Editing a minibinder against the citrate lyase acyl carrier protein

The binder covered the exposed edge of a β-sheet, together with the neighboring loops and one side of a helix. This surface belonged to citrate lyase subunit gamma, an acyl carrier protein from Bacillota. All structures and binding effects described here came from computation, and none was measured in a laboratory.

Target sequence: MEIKKKATAGTLESSDIFVQVEPNDNGIEINLTSIVYNQFGEDIERTVREVLSEFDVKRVKIQLKDRGAVECAIRARIETALRRAEGME

Starting binder, 75 residues: NEAAKKSLESAIESAKETIEDLKKEDYDQVFFRRSYNSLEGERTKSFQGDNKKDAIKKMKKILKEIKEEYEEEFG

Structure prediction before any mutation:
Amino acid sequence: MEIKKKATAGTLESSDIFVQVEPNDNGIEINLTSIVYNQFGEDIERTVREVLSEFDVKRVKIQLKDRGAVECAIRARIETALRRAEGME
Amino acid sequence: NEAAKKSLESAIESAKETIEDLKKEDYDQVFFRRSYNSLEGERTKSFQGDNKKDAIKKMKKILKEIKEEYEEEFG
């Protein structure tokens, strides 16, 4: 999957995660802030990298602002943002 | 190289934005993690902020560290 434009998914509301992706020439860059403890934050990054690998994304800048989203919501928001950035909605 | 320079510049700007977000937002604690690239490869900065004042202080320290890396590599 090639990231062609800036795109977003999700919200900053309680129990959600806001995801923004954009093109990047220098591989994968992940910027994560979360209101959970460090151990859960590392789980979120692992989930991000798993979804990027599943979609064969090799070049992206991804920003995530988590407000306590469950894992399935995290995956869904990342997937939606990636599809929007590819030009699928 | 030019890609690493852009990555560090992006990390500096993102750190500034994160500081402003941390000032505006309501939370008890926050975890931060950022990966970016330098001339020596991928780097990661992270912290656990135990309250708002602590989180802002730690994020400002990360911004300073990334700026120092930029000056050392490209200054």
């Amino acid at each position: 999957m090639e990231i062609k434009k800036k795109a977003t998914a999700g919200t900053l509301e309680s129990s959600d995660i806001f995801v923004q992706v954009e093109p990047n020439d220098n591989g994968i860059e992940i910027n994560l802030t979360s209101i959970v403890y460090n151990q859960f934050g590392e789980d979120i990054e692992r989930t991000v990298r798993e979804v990027l690998s599943e979609f064969d994304v090799k070049r992206v800048k991804i920003q995530l602002k988590d407000r306590g989203a469950v894992e399935c919501a995290i995956r869904a928001r990342i997937e939606t943002a990636l599809r929007r950035a590819e030009g699928m909605e | 190289n030019e890609a690493a320079k852009k990555s560090l510049e992006s990390a500096i700007e993102s750190a500034k934005e994160t500081i402003e977000d941390l000032k505006k937002e309501d939370y008890d604690q926050v975890f931060f993690r950022r990966s970016y690239n330098s001339l020596e490869g991928e780097r990661t900065k992270s912290f656990q902020g135990d309250n708002k004042k602590d989180a802002i202080k730690k994020m400002k320290k990360i911004l300073k560290e990334i700026k120092e890396e930029y000056e050392e590599e490209f200054g």

In the starting model, the binder's first strand paired with the target backbone at I30, L32 and S34, while its first helix lay across the target's sheet. Each mutant was compared with the parent sequence, meaning the best design up to that point. All edits were made in the binder.

Mutant 1. S10K and S35K together were predicted to be strongly deleterious. The binder's S10 had hydrogen-bonded to target K61, and S35 had paired with the backbone of target I30. With long, positive lysines replacing both small serines, no reliable complex emerged. Crowding or charge repulsion may have contributed, but neither edit could be blamed individually.

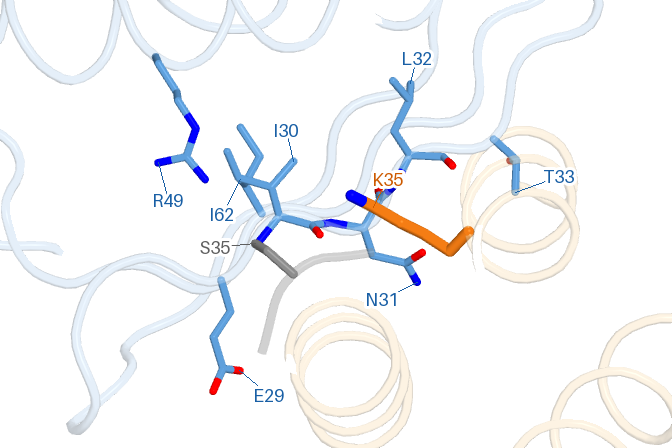
S35K overlaid on the parent's pose near target I30, L32 and R49, with the old side chain gray, the new one orange and target residues blue. Throughout, dashed lines are the polar contacts of just the one model drawn; only those that persist from model to model count as bonds in the text.

Mutant 2. F31Y was expected to help, and it entered the parent sequence. Like phenylalanine, the tyrosine rested against target L32 and G41 and kept the backbone pairing with S34. Its hydroxyl found no clear partner. New hydrogen bonds appeared farther along the strand, from binder S35 to target E45 and from binder N37 to the backbone of target I28, so the benefit may have been indirect.

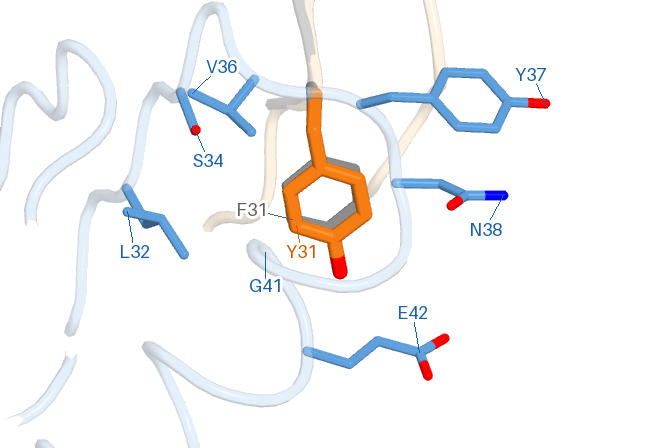
F31Y among target L32, S34, Y37 and G41.

Mutant 3. With E25K, predicted affinity fell sharply. The glutamate, in a binder loop, had formed a salt bridge with target R67, and the mutant could not be placed on the target with confidence. Putting a positive charge beside that arginine was the likely problem.

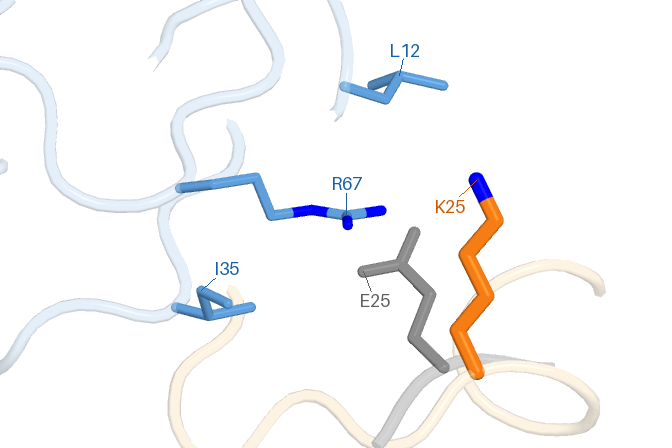
E25K superimposed on the parent's pose beside target I35 and R67.

Mutant 4. F32V with S35R was computed to be highly unfavorable. Binder F32 had only grazed target N31, L32 and T33, whereas S35 had paired with target I30 and hydrogen-bonded to E45 and R49. No dependable binding mode remained. Both mutants with a long, positive residue at 35 had now fared badly, suggesting a poor fit near R49, though each carried a second edit.

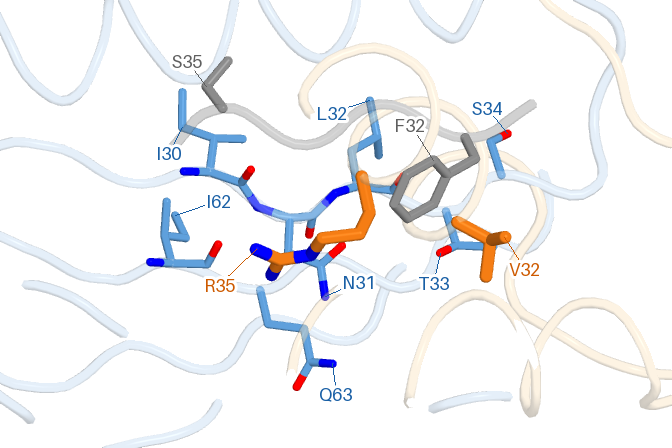
S35R and F32V laid onto the parent's pose along target I30, N31, L32 and T33.

Mutant 5. Q29D was expected to hurt. The binder's loop glutamine had leaned on target Y37, but the shorter, charged aspartate hardly reached either Y37 or I35. The hydrogen bonds from binder S35 to target E45 and from binder N37 to target I28 also disappeared. Losing cover over the aromatic ring plausibly contributed.

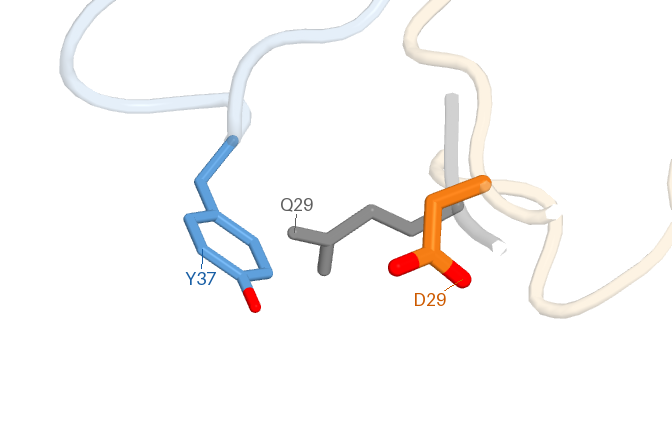
Q29D next to target Y37.

Mutant 6. Predicted affinity fell with Q48M. On the binder's second strand, glutamine had made only glancing contact with target Y37, and methionine settled against both Y37 and N38. However, binder Q29 lost its own contact with Y37, and hydrogen bonds along the first strand rearranged. The added nonpolar contact apparently did not make up for these changes.

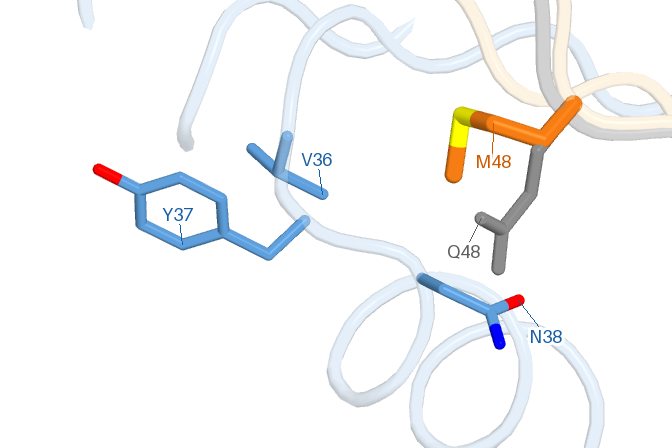
Q48M beside target V36, Y37 and N38.

Mutant 7. R33Y was predicted to be strongly beneficial and was carried forward. Arginine, in the middle of the binder's pairing strand, had formed a salt bridge with target E45. Tyrosine gave that up but kept the backbone pairing with L32, laid its ring against I30, L32 and E45, and hydrogen-bonded to R49. The space between the target's strand and helix seemed to suit a ring that could cover nonpolar side chains while offering a hydroxyl to the charged rim.

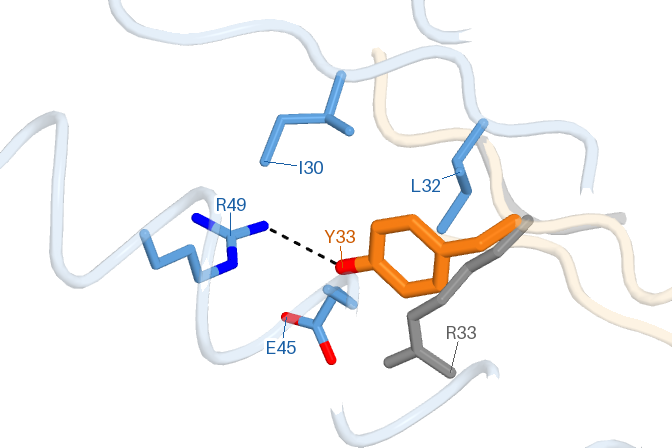
R33Y with target I30, L32, E45 and R49.

Mutant 8. Combining S7Y and Q48L was expected to hurt badly. In the binder's helix, S7 had hydrogen-bonded to target E29, and the bulkier tyrosine leaned on N26 instead. Q48 had by now been touching target Y37 and N38 and bonding to the N38 backbone, while leucine made no lasting contact. Binder S10 also lost its bond to target K61. Either edit could have driven the decline.

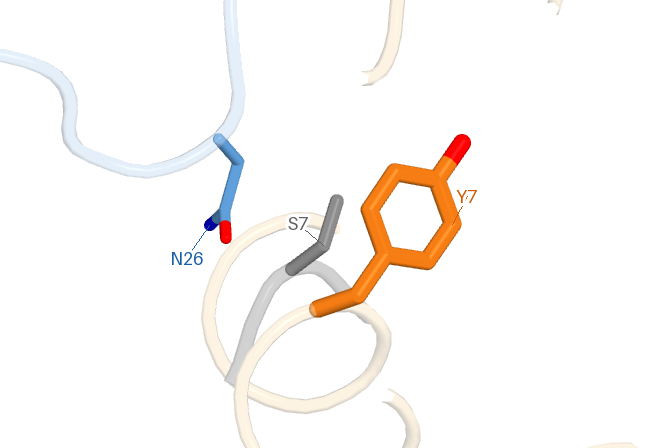
S7Y near target N26, with the old binder superimposed on the new pose.

Mutant 9. S14T was computed to be unfavorable. The helix serine had only brushed target N31, whereas threonine pressed against it and hydrogen-bonded to K61. Elsewhere, binder Y31 lost contact with target E42, and binder N37 lost a bond to target E29. The branched side chain may have nudged the binder, but the contacts gave no clear explanation.

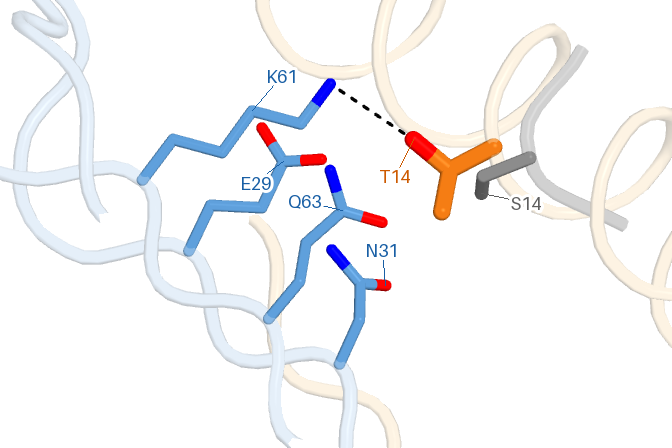
S14T facing target E29, N31, K61 and Q63.

Mutant 10. E42M caused a steep fall in predicted affinity. The binder's E42, on its second strand, had formed a salt bridge with R49 on the target's helix. Uncharged methionine could not replace that interaction, and the modelled complex became uncertain, suggesting that the charge pair helped to position the binder.

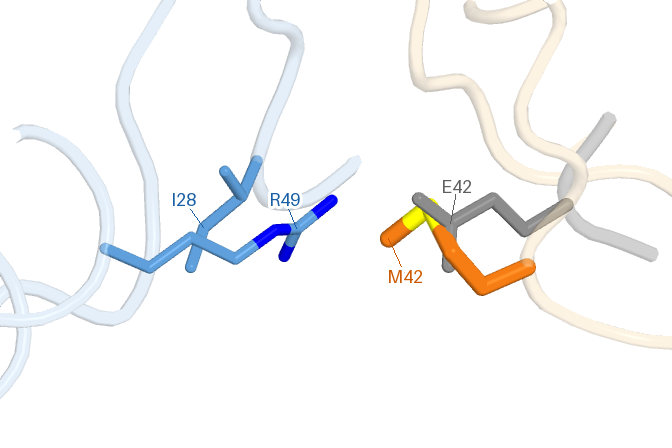
E42M near target I28 and R49.

Mutant 11. Q29L was predicted to be very deleterious. The binder's glutamine had rested on target Y37 and hydrogen-bonded to the backbone of I35, while leucine merely skimmed S34, I35 and V36. Together with the aspartate result, this suggested that position 29 needed both the reach and the polar tip of glutamine.

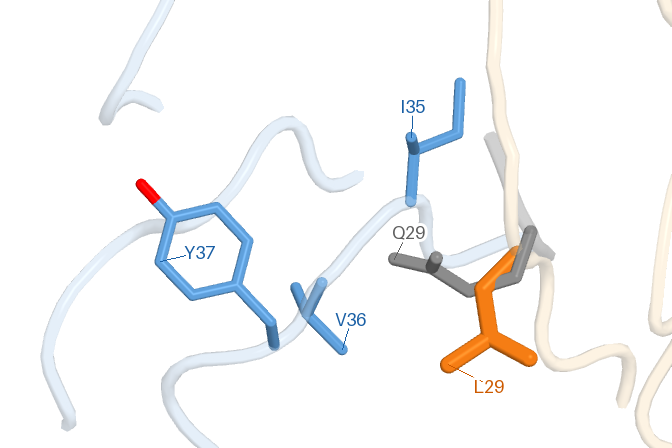
Q29L alongside target I35, V36 and Y37.

Mutant 12. The pairing of S7Y with Y33E was computed to be strongly unfavorable. It removed the serine that bonded to target E29 and the ring that covered target I30 and L32, and no trustworthy arrangement was found. Glutamate at 33 would have placed a negative charge near nonpolar residues and target E45. That was a plausible cause, but S7Y had also appeared in an earlier poor mutant.

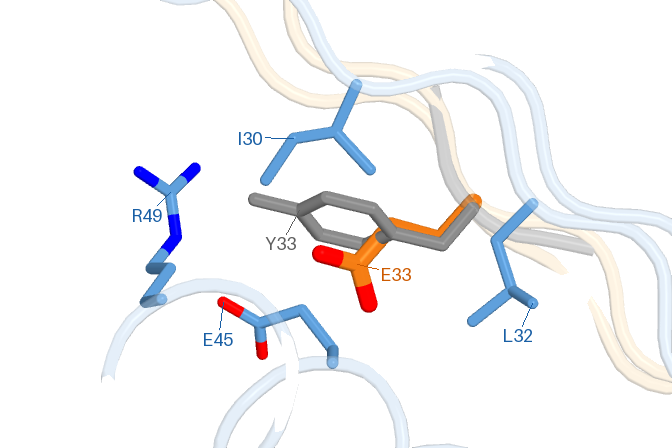
Y33E overlaid on the parent's pose among target I30, L32, E45 and R49.

Mutant 13. With R34V and Q48Y, predicted affinity rose, and both edits joined the parent sequence. Binder R34 had lain against target N31, which the smaller valine scarcely touched, although valine is generally well suited to strands. At 48, tyrosine kept contact with target Y37 and traded N38 for the start of the helix, lying against E42 and hydrogen-bonding to it and to the G41 backbone. Binder Q29 also gained a bond to target Y37. The new tyrosine contacts offered an explanation, but neither edit was tested alone.

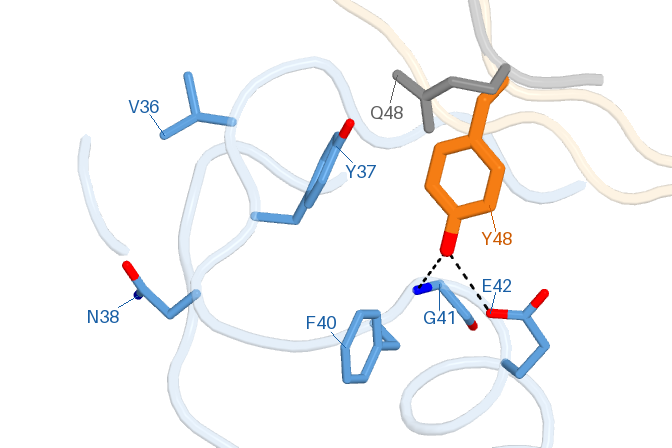
Q48Y beside target Y37, N38, G41 and E42.

Mutant 14. Y33I was expected to hurt considerably. Isoleucine preserved the backbone pairing with target L32 and still touched L32 and E45, but it lost tyrosine's contact with I30 and its hydrogen bonds to E45 and R49. Binder Q29, V30 and Y31 also lost contacts with the target's loop at I35 and Y37. Nonpolar character alone was apparently insufficient here.

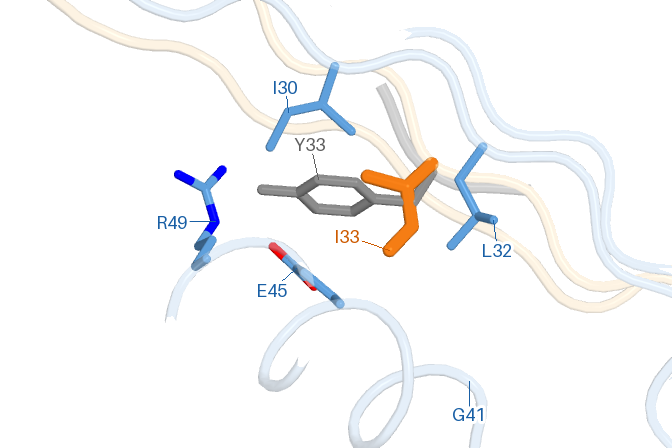
Y33I with target I30, L32, E45 and R49.

Mutant 15. E42K was predicted to be deleterious. The binder's salt bridge to target R49 gave way to two positive charges close together, and a new bridge from binder E17 to target K65 did not appear to compensate. Both replacements at 42 thus pointed to the value of an acid. The contacts did not explain why lysine cost less than methionine, which had been tested in an earlier parent.

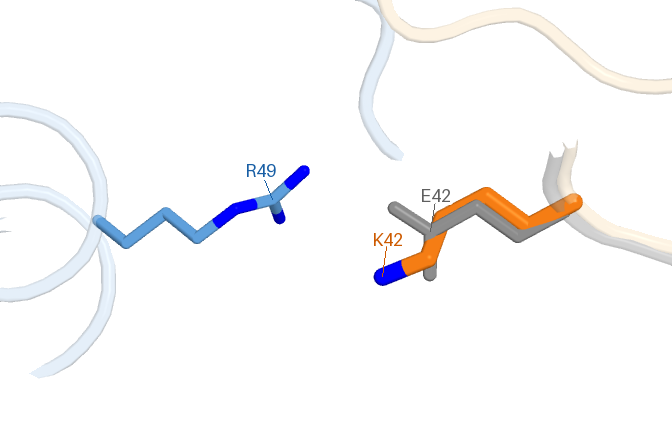
E42K opposite target R49.

Mutant 16. E25M was predicted to be neutral and was not kept. The salt bridge with target R67 vanished, but methionine lay against T33 and R67, while several binder residues gained contact with target V36. Nonpolar contact could apparently stand in for this charge pair, so the earlier trouble with lysine probably reflected its positive charge.

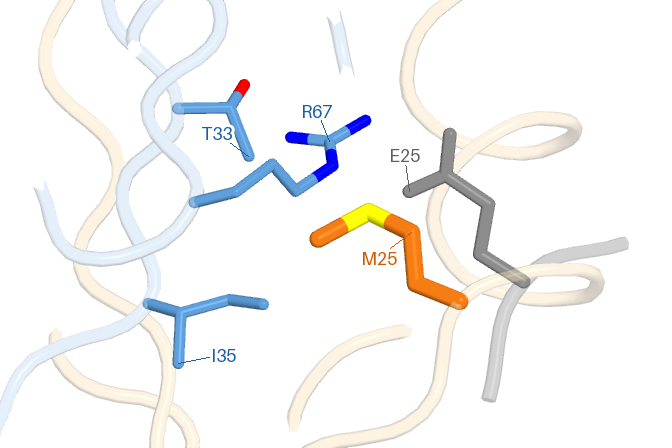
E25M near target T33, I35 and R67.

Mutant 17. Y31D together with Y33I lowered predicted affinity. Aspartate lost the ring's contacts with target L32 and Y37, but it touched Q39 and hydrogen-bonded to the backbone of F40 and G41. Isoleucine again lacked the bonds to target E45 and R49. The decline was milder than with Y33I alone, so aspartate seemed to offset some damage, perhaps by accepting bonds from the exposed amides at the start of the target's helix.

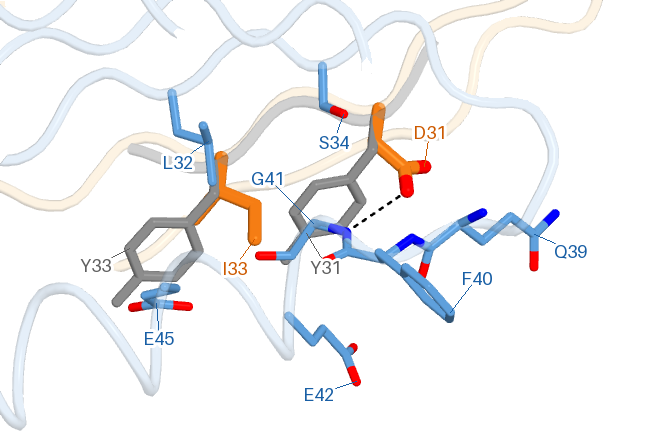
Y31D and Y33I among target L32, Q39, F40, G41 and E45.

Mutant 18. D26E left predicted affinity essentially unchanged, and the parent sequence stayed. Both acids, in the binder's loop, made only marginal contact with target I35. Hydrogen bonds from binder S14 to target K61 and from binder Q29 to target Y37 dropped out with no evident cost.

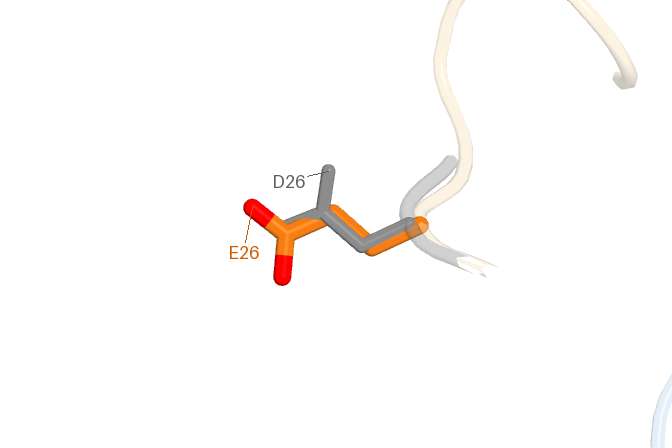
D26E, with no target residue close enough to be drawn.

Mutant 19. S10R was computed to make little difference and was not adopted. The helix serine had hydrogen-bonded to target E29 and K61. Arginine instead bonded to N24 and formed salt bridges with D25 and E29, apparently an even exchange. A positive charge was therefore tolerable at 10, adding to the suspicion that S35K had been the larger problem in the first mutant.

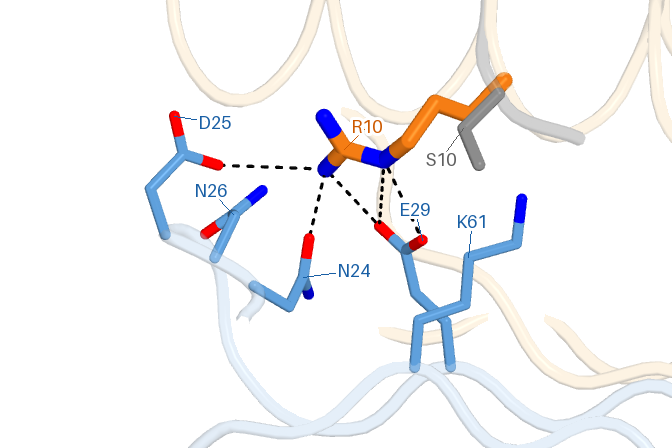
S10R near target N24, D25, E29 and K61.

The best design overall was mutant 13, which carried F31Y, R33Y, R34V and Q48Y. Its predicted binding was far better than that of the starting design, and its interface was modelled with confidence.

Final binder: NEAAKKSLESAIESAKETIEDLKKEDYDQVYFYVSYNSLEGERTKSFYGDNKKDAIKKMKKILKEIKEEYEEEFG

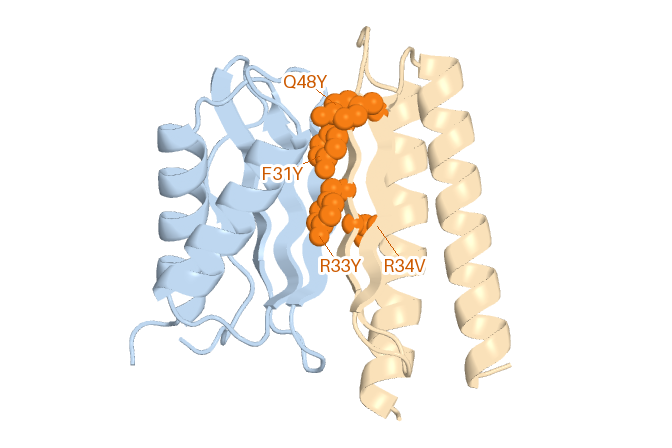
The whole final complex, with the target pale blue, the binder pale orange and the side chains that differ from the start as orange spheres.

Against this target, the predictions favored a binder strand paired with the backbone of I30, L32 and S34. The clearest side-chain preference was tyrosine at binder position 33, covering target I30 and L32 and hydrogen-bonding to E45 and R49. Tyrosine was also favored over phenylalanine at 31, and tyrosine at 48, near target Y37 and E42, was favored in combination with valine at 34. Binder position 42 did best with glutamate facing target R49, and position 29 with glutamine against target Y37. Positions 10, 25 and 26 each tolerated a substitution.

The predictions argued against isoleucine at binder position 33, loss of the acid at 42, aspartate or leucine at 29, methionine at 48, threonine at 14 and a positive charge at 25. They also favored keeping the small serines at 7 and 35, although that evidence came only from paired edits.